Designing a minibinder for an MmcB-related protein

Let's begin with the surface our binder covers. It is a patch of strands and loops with a little helix alongside, and it offers a mix of hydrophobic, polar and charged side chains. It belongs to the DNA repair protein MmcB-related protein from Alphaproteobacteria.

Here is the target's sequence: MPADKAAILERMENNLDLSPVDLAELSGCGPCRPEATLAICRGTARFLRSLNLACVLEFPLPSGRRADIAALGPKGEFWIIEVKSSLEDFRVDRKWQEYRQHCDRLFFSVAIEFPQEVLPPDAGLVVADAYGGQLLRPAPEHRLSAHTRKALTLRFARLAAARCHASIDPPAFAP

And here is the starting design, a helical minibinder of 64 residues: GAEEMKRRVDELVEEAKNPENRPEVHPRLRALQVDYYHASKKGVPGAAEVVKKLKAAIAEVYAL

Here is the predicted structure of the unmutated complex.
């Protein structure tokens, strides 16, 4: 734990101009909060819906990983949004770069308190809370092949349909 | 300054108590929060206090 904090602070101080307030918040003393992650997810999904994107949470990818939010636009735009509730949450996720292969645009979504400067500058950035969200930085496009887009769109549609059916036919009948 | 903005935030919360105003208040508060968060990172005096005020205000309006 202490060694992990020191390494994080050293990287940040060497790579970013951070205020003393930011450094205190980045010390790793803040709680890891599953509720905070869910709150950010909810606000992010509300923001994405306002942009006419349909959202699925915890979207399973061909790699076996789950994206926090997958969003599908009316012209087949496919976005992945990764929610980070704390610096530790970001630090332990060694595989976020893999999402670029499965989306046209990759965003991080964070609470306003998150030290935004540690996030990759070549991903989009959303700030969100339980109540909504706002785009801070657009994401560069890394356009999916037609084959991959079709596969992800079908996966999205089938997952959404299965979850919709499950809400009508309660889990008592699920394996 | 900071004290003037805190007073304006209180006024926005009061506006939101009327349900007809509420949809317009939400994006205004969030936009201000983003602006003052960035000002805080640049070291503008009082900006961090405004950010804290805005976080509380946003939560209060959503509880209405």
């Amino acid at each position: 734990m202490p060694a992990d904090k020191a390494a994080i602070l050293e990287r940040m101080e060497n790579n970013l101009d951070l205020s003393p307030v930011d450094l205190a918040e980045l010390s790793g003393c803040g709680p890891c909060r599953p509720e905070a992650t869910l709150a950010i997810c909810r606000g992010t999904a509300r923001f994405l819906r306002s942009l006419n994107l349909a959202c699925v949470l915890e979207f399973p990818l061909p790699s076996g990983r789950r994206a926090d939010i997958a969003a599908l636009g009316p012209k087949g735009e496919f976005w992945i949004i990764e929610v980070k509730s704390s610096l530790e949450d970001f630090r332990v996720d060694r595989k976020w770069q893999e999402y670029r292969q499965h989306c046209d645009r990759l965003f991080f979504s964070v609470a306003i308190e998150f030290p935004q400067e540690v996030l990759p500058p070549d991903a989009g950035l959303v700030v969100a809370d339980a109540y909504g969200g706002q785009l801070l930085r657009p994401a560069p496009e890394h356009r999916l092949s037609a084959h991959t887009r079709k596969a992800l769109t079908l996966r999205f549609a089938r997952l959404a349909a299965a979850r919709c059916h499950a809400s009508i036919d309660p889990p008592a009948f699920a394996p | 300054g900071a004290e003037e903005m805190k007073r304006r935030v209180d006024e926005l919360v009061e506006e939101a108590k009327n349900p007809e105003n509420r949809p317009e208040v939400h994006p205004r508060l969030r936009a201000l929060q983003v602006d003052y968060y960035h000002a805080s990172k640049k070291g503008v005096p009082g900006a961090a206090e405004v950010v804290k005020k805005l976080k509380a205000a946003i939560a209060e309006v959503y509880a209405l």

Nothing here rests on binding measurements; every structure and outcome is computed. In each trial, a script makes one or more replacements in the best design so far, which I'll call the working design. The starting design has no reliable placement on the target, so we can't say what its residues touch.

Trial 1 makes Y37D and K41R on the binder's second helix, with I58S and A59N on its third. The variant is predicted to bind worse than the start. Its placement is also uncertain. Trading two bulky side chains for small polar ones may cost packing, but no contacts are available to support that.

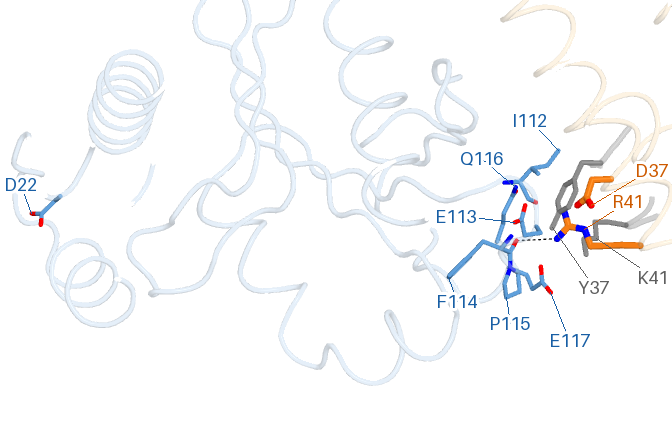
Y37D and K41R are shown with old side chains in gray, new ones in orange and target residues, including I112, E113 and Q116, in blue. These views use one predicted model apiece and draw its polar contacts as dashes; a bond that most other predictions lack is treated as absent in the text.

Trial 2 turns to hydrophobic side chains, with R30M, Y37W and K41F on the second helix and K55M on the third. Predicted affinity falls. No definite pose emerges, so this extra greasy surface is not enough to locate the binder.

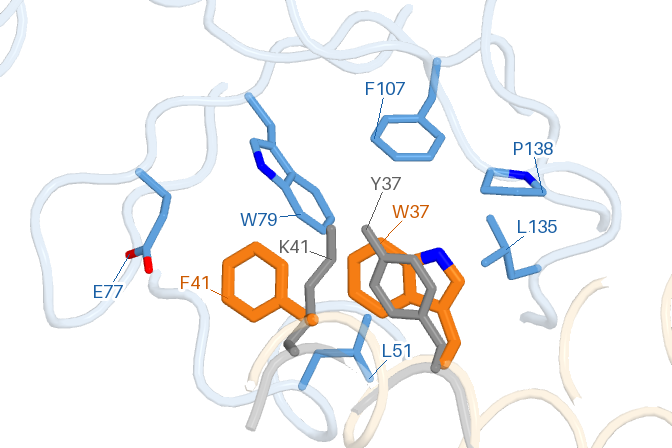
Y37W and K41F appear near target L51, W79 and F107, with the old binder laid onto the new pose.

Trial 3 combines R30Q, K41G, I58G and A59D across the same two helices. It underperforms the start in silico, again without a dependable pose. Glycine tends to loosen helices, which could be part of the reason.

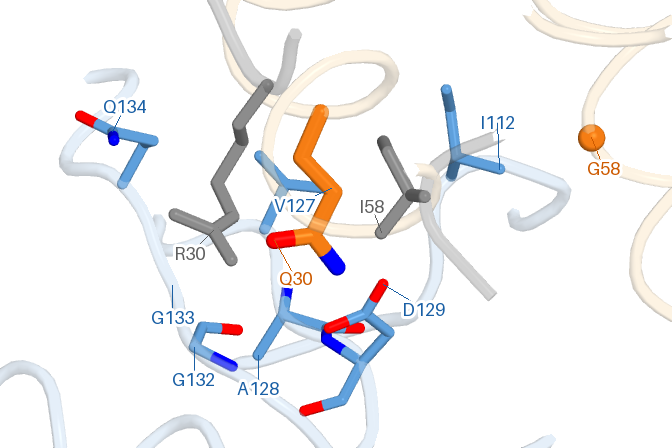
R30Q and I58G are drawn with target residues including I112, D129 and Q134.

Trial 4 is a single replacement, Y62D, swapping an aromatic ring near the end of the third helix for a short acid. This variant is less likely to bind, by the model. The loss belongs to position 62, though the placement is too uncertain to explain it.

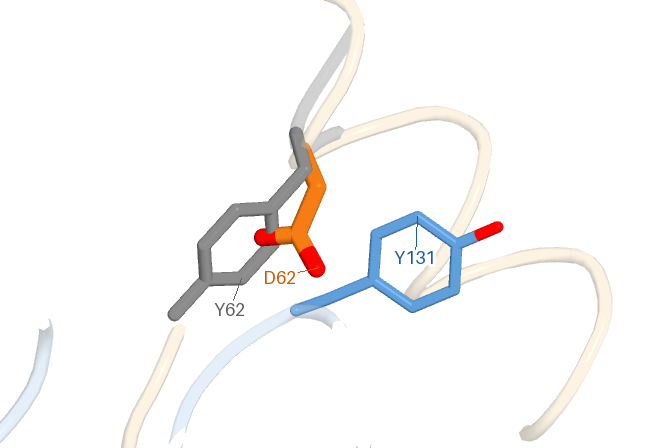
Y62D is shown beside target Y131, with the old binder laid onto the new pose.

Trial 5, A59R, puts a long, positive side chain in place of a small one on the third helix. Predicted affinity is about the same, and the pose stays unresolved. We keep the starting design.

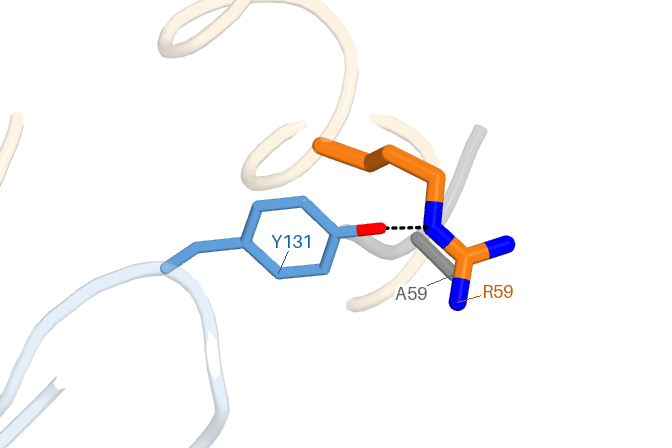
A59R is shown with target Y131.

Trial 6 makes R30A, V34L and Y37M along the second helix, plus Y62H. It is predicted to bind worse. With no trustworthy contacts, we can't trace the loss to any one of them.

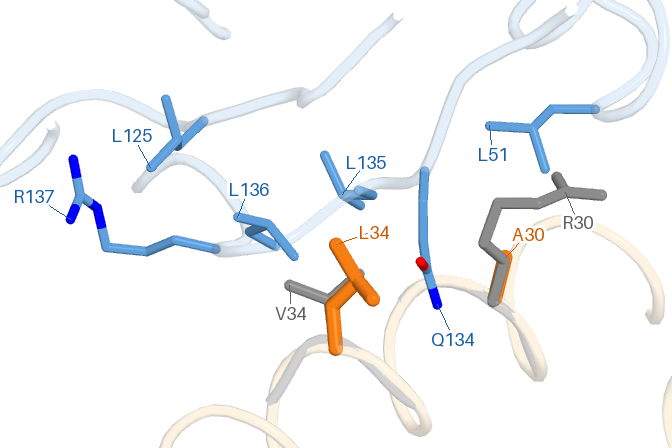
V34L and R30A appear near target Q134, L135 and L136, with the old binder laid onto the new pose.

Trial 7 makes P27K, R30Y, H38R and K41R, all on the second helix. It is predicted to bind better, and all four replacements enter the working design. Now we have a pose to read. Binder Y30 lies against target D129, G132, G133 and Q134, and hydrogen bonds to D129 and the backbone of G132. Binder K27, R38 and R41 only graze target Q134, L136 and E117, respectively. Glycines leave the backbone exposed, so a flat ring with a polar tip plausibly suits this spot. Tyrosine is the tempting explanation, but the four changes arrive together, and removing a helical proline could matter too.

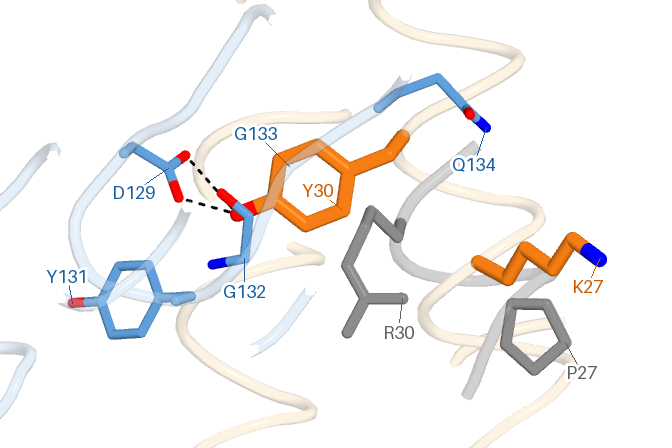
R30Y and P27K are shown with target D129 and the stretch from Y131 to Q134.

Trial 8 is K55Y, on the third helix, where the lysine forms a salt bridge with target E113. Predicted affinity falls sharply, and the binder loses its defined position. Tyrosine has no positive charge to offer the glutamate, which is a likely reason.

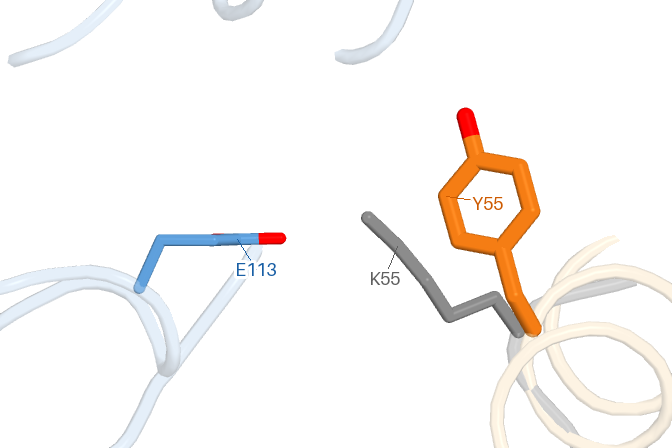
K55Y is shown beside target E113, with the variant laid onto the earlier design's pose.

Trial 9, I58Y, changes a third-helix residue that rests against target Y131. The variant underperforms the working design in silico and can't be placed reliably. Perhaps the larger ring crowds that contact or disturbs the packing of the binder's own helices.

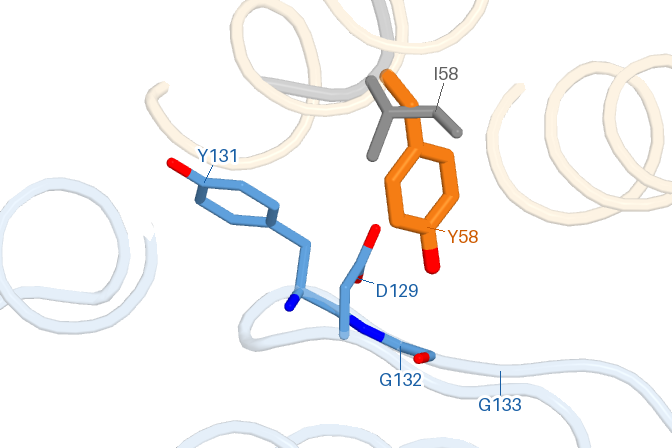
I58Y appears near target D129, Y131 and G132, with the variant laid onto the earlier design's pose.

Trial 10 makes H26F, Y30S, A31S and Y62V. Binder H26, on the second helix, touches target Y131 and hydrogen bonds to its backbone. Binder Y30 covers the target's glycine pair, A31 brushes target Q134, and Y62 contacts target Y131 and R46, with a hydrogen bond to the latter. The variant is predicted to bind far worse, and no clear pose survives. Shrinking both tyrosines probably sacrifices packing and hydrogen bonds, although we can't separate the four effects.

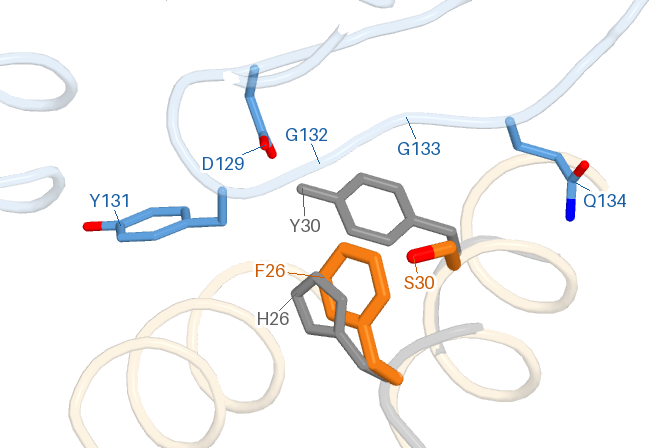
Y30S and H26F appear near target D129, Y131 and Q134, with the variant laid onto the earlier design's pose.

Trial 11 makes H26Q, Y30H, V34L and Y37V. We've just met the first two positions; binder V34 sits against target Q134 and L136, and binder Y37 against target I112. This variant is much less likely to bind, by the model, and its placement becomes uncertain. Reshaping so much of the second helix's contact face may spoil its fit.

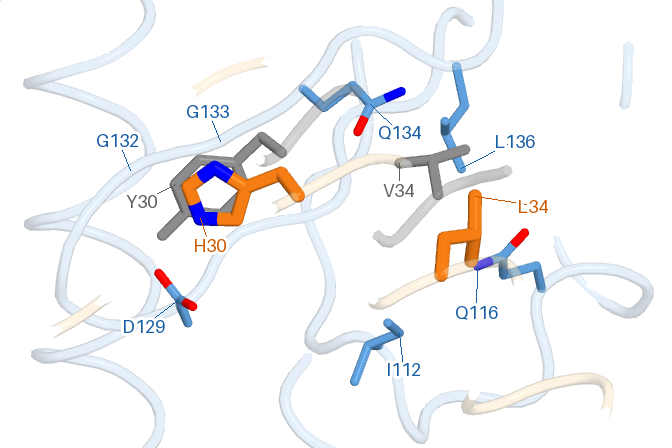
Y30H and V34L are drawn with target residues including I112, D129, Q134 and L136.

Trial 12, K55L, returns to the lysine that pairs with target E113. Predicted affinity falls steeply, and the pose is again undefined. An aromatic and an aliphatic replacement now give the same result, suggesting that this working design depends on the positive charge.

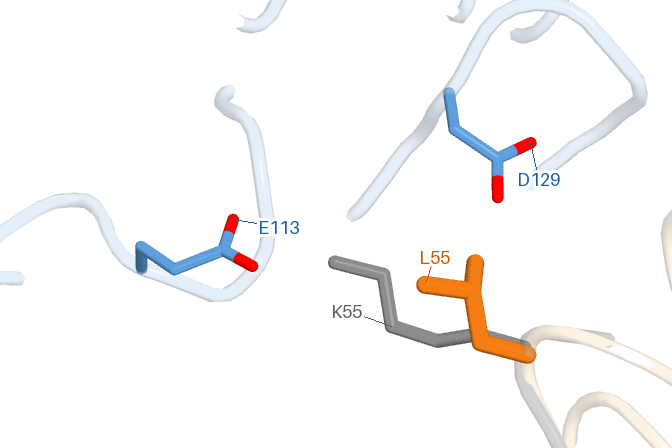
K55L appears with target E113 and D129, with the variant laid onto the earlier design's pose.

Trial 13 is H26L, replacing the histidine that leans on target Y131 and hydrogen bonds to its backbone. It is predicted to bind far better and becomes the working design. Yet the leucine itself only skims target Q134. Elsewhere, binder K27 now settles against target Q134, and binder Y62 against target G132. Meanwhile, binder Y30 loses its packing with target G132, I58 leaves target Y131, and K55 loses its salt bridge to target E113.

These contacts don't readily explain so large a gain. Leucine may favor the local helix or let the binder seat differently. Notice that a single replacement can rearrange contacts well beyond its own position, and that a hydrogen bond isn't automatically worth keeping.

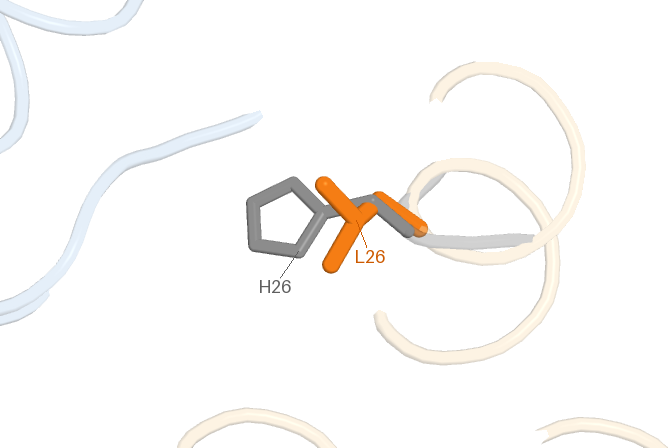
H26L is shown with the old binder laid onto the new pose and no target residue close enough to draw.

Trial 14 makes L26Q, Y30R, R38Q and Y62P. Going in, binder L26 just reaches target Q134, while Y30 contacts target V127, D129, G133 and Q134. Binder R38 hydrogen bonds to target Q116, and Y62 lies on target Y131 and G132. The variant greatly underperforms in silico. Neither new glutamine holds a steady contact. Binder R30 forms a salt bridge with target D129 and touches the glycine pair, while P62 keeps only target Y131. Binder K27 also comes away from target Q134, and V34 from target I112. The new charge pair apparently can't offset these losses, and proline may also distort the third helix.

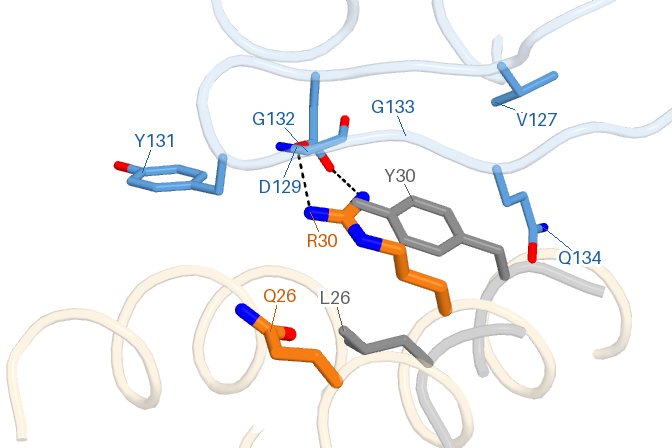
Y30R and L26Q are drawn with target residues including V127, D129 and Q134.

Trial 15, Q33L, changes a second-helix glutamine that touches target I112. The replacement is predicted to boost binding, and we carry it forward. Leucine touches the same isoleucine, and the salt bridge between binder K55 and target E113 returns. The likely lesson is that a hydrophobic target residue is better matched by a hydrocarbon side chain than by a polar amide.

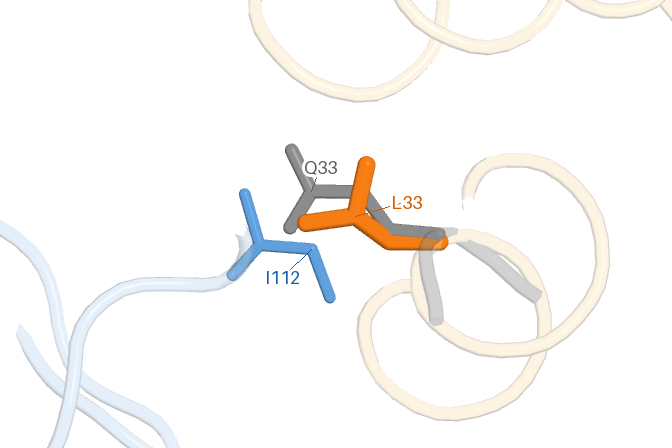
Q33L is shown beside target I112.

Trial 16 is R28Q, at a second-helix position with no lasting target contact. Predicted affinity is essentially unchanged. Glutamine makes no lasting contact either, which probably explains the indifference. The working design keeps its arginine.

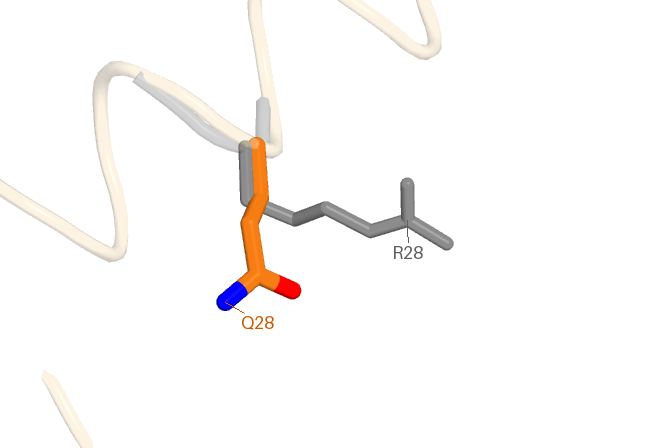
R28Q is shown with no target residue near enough to draw.

Trial 17 makes L26M, L33M, A59S and Y62F. Binder L26 lightly touches target Q134, L33 rests on target I112, and A59 and Y62 both meet target Y131, with Y62 also reaching target G132. The set is predicted to diminish binding greatly. Binder M26 has no stable contact, and M33 scarcely reaches target I112. Binder K27 loses target Q134, and R38 loses its hydrogen bond to target Q116.

There are new contacts, too. Binder S59 hydrogen bonds to target Y131, F62 lies against target R42, R46 and Y131, and the backbone of A31 hydrogen bonds to target Q134. Binder Y30 and I58 regain target G132 and Y131, respectively. This partly resembles the arrangement before H26L, so the binder may have slipped toward a less favorable seating. Added contacts alone don't guarantee a better prediction.

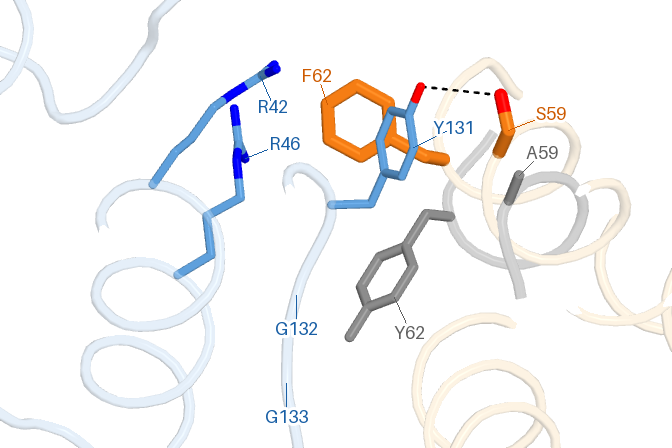
Y62F and A59S are drawn with target residues including R42, R46 and Y131.

Trial 18, A59Q, changes only the alanine next to target Y131. The variant performs about the same in silico, so alanine stays. Glutamine keeps the contact, suggesting there is room for a longer side chain but little to gain from it.

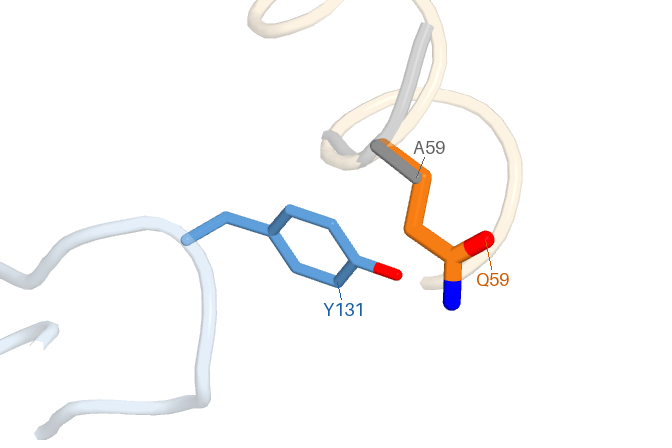
A59Q is shown beside target Y131.

Trial 19 makes Y30V, Y37N, K55M and A59N. Binder Y30 hydrogen bonds to target D129 and covers G133 and Q134, while binder Y37 spans target I112 and E113. Binder K55 pairs with that same glutamate, and A59 touches target Y131. The variant is predicted to bind far worse, with no dependable pose. Removing two rings and a charge at once probably strips away too much of the interface, though we can't apportion the loss.

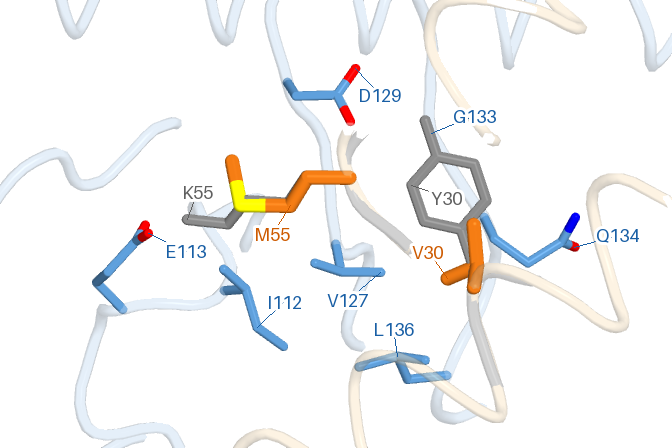
Y30V and K55M appear with target residues including E113, D129 and Q134, with the variant laid onto the earlier design's pose.

The best design overall is therefore the one from trial 15, carrying H26L, P27K, R30Y, Q33L, H38R and K41R. It is predicted to bind far better than the start, and its interface is modelled with confidence.

Here is its sequence: GAEEMKRRVDELVEEAKNPENRPEVLKRLYALLVDYYRASRKGVPGAAEVVKKLKAAIAEVYAL

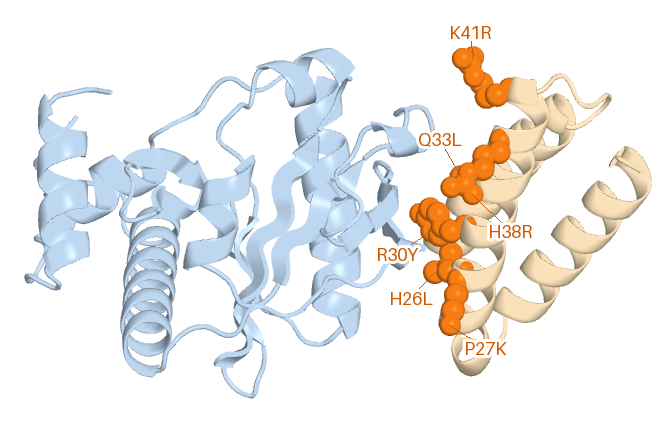
The whole final complex is shown with the target in pale blue, the binder in pale orange and side chains that differ from the start as orange spheres.

So what does this target want from a binder? On the second helix, the predictions favor tyrosine at 30, lying across target G133 and Q134 and hydrogen bonding to D129. They favor hydrophobic cover for target I112 from binder L33, V34 and Y37, with the valine also reaching target L136. Long, basic side chains flank these, binder K27 against target Q134 and binder R38 hydrogen bonding to target Q116. Leucine is strongly preferred to histidine at binder position 26, despite making little contact. Of these preferences, only the two leucines are isolated by single replacements.

On the third helix, the predictions favor a positive side chain at 55 near target E113 and tyrosine at 62 against target Y131 and G132. Binder position 59 also touches target Y131 and accepts either alanine or glutamine. The predictions argue against an uncharged residue at binder position 55, tyrosine at 58 and aspartate at 62. With less certainty, because those replacements come in groups, they also argue against giving up the binder's Y30 or Y37, or putting glycine or proline into its helices.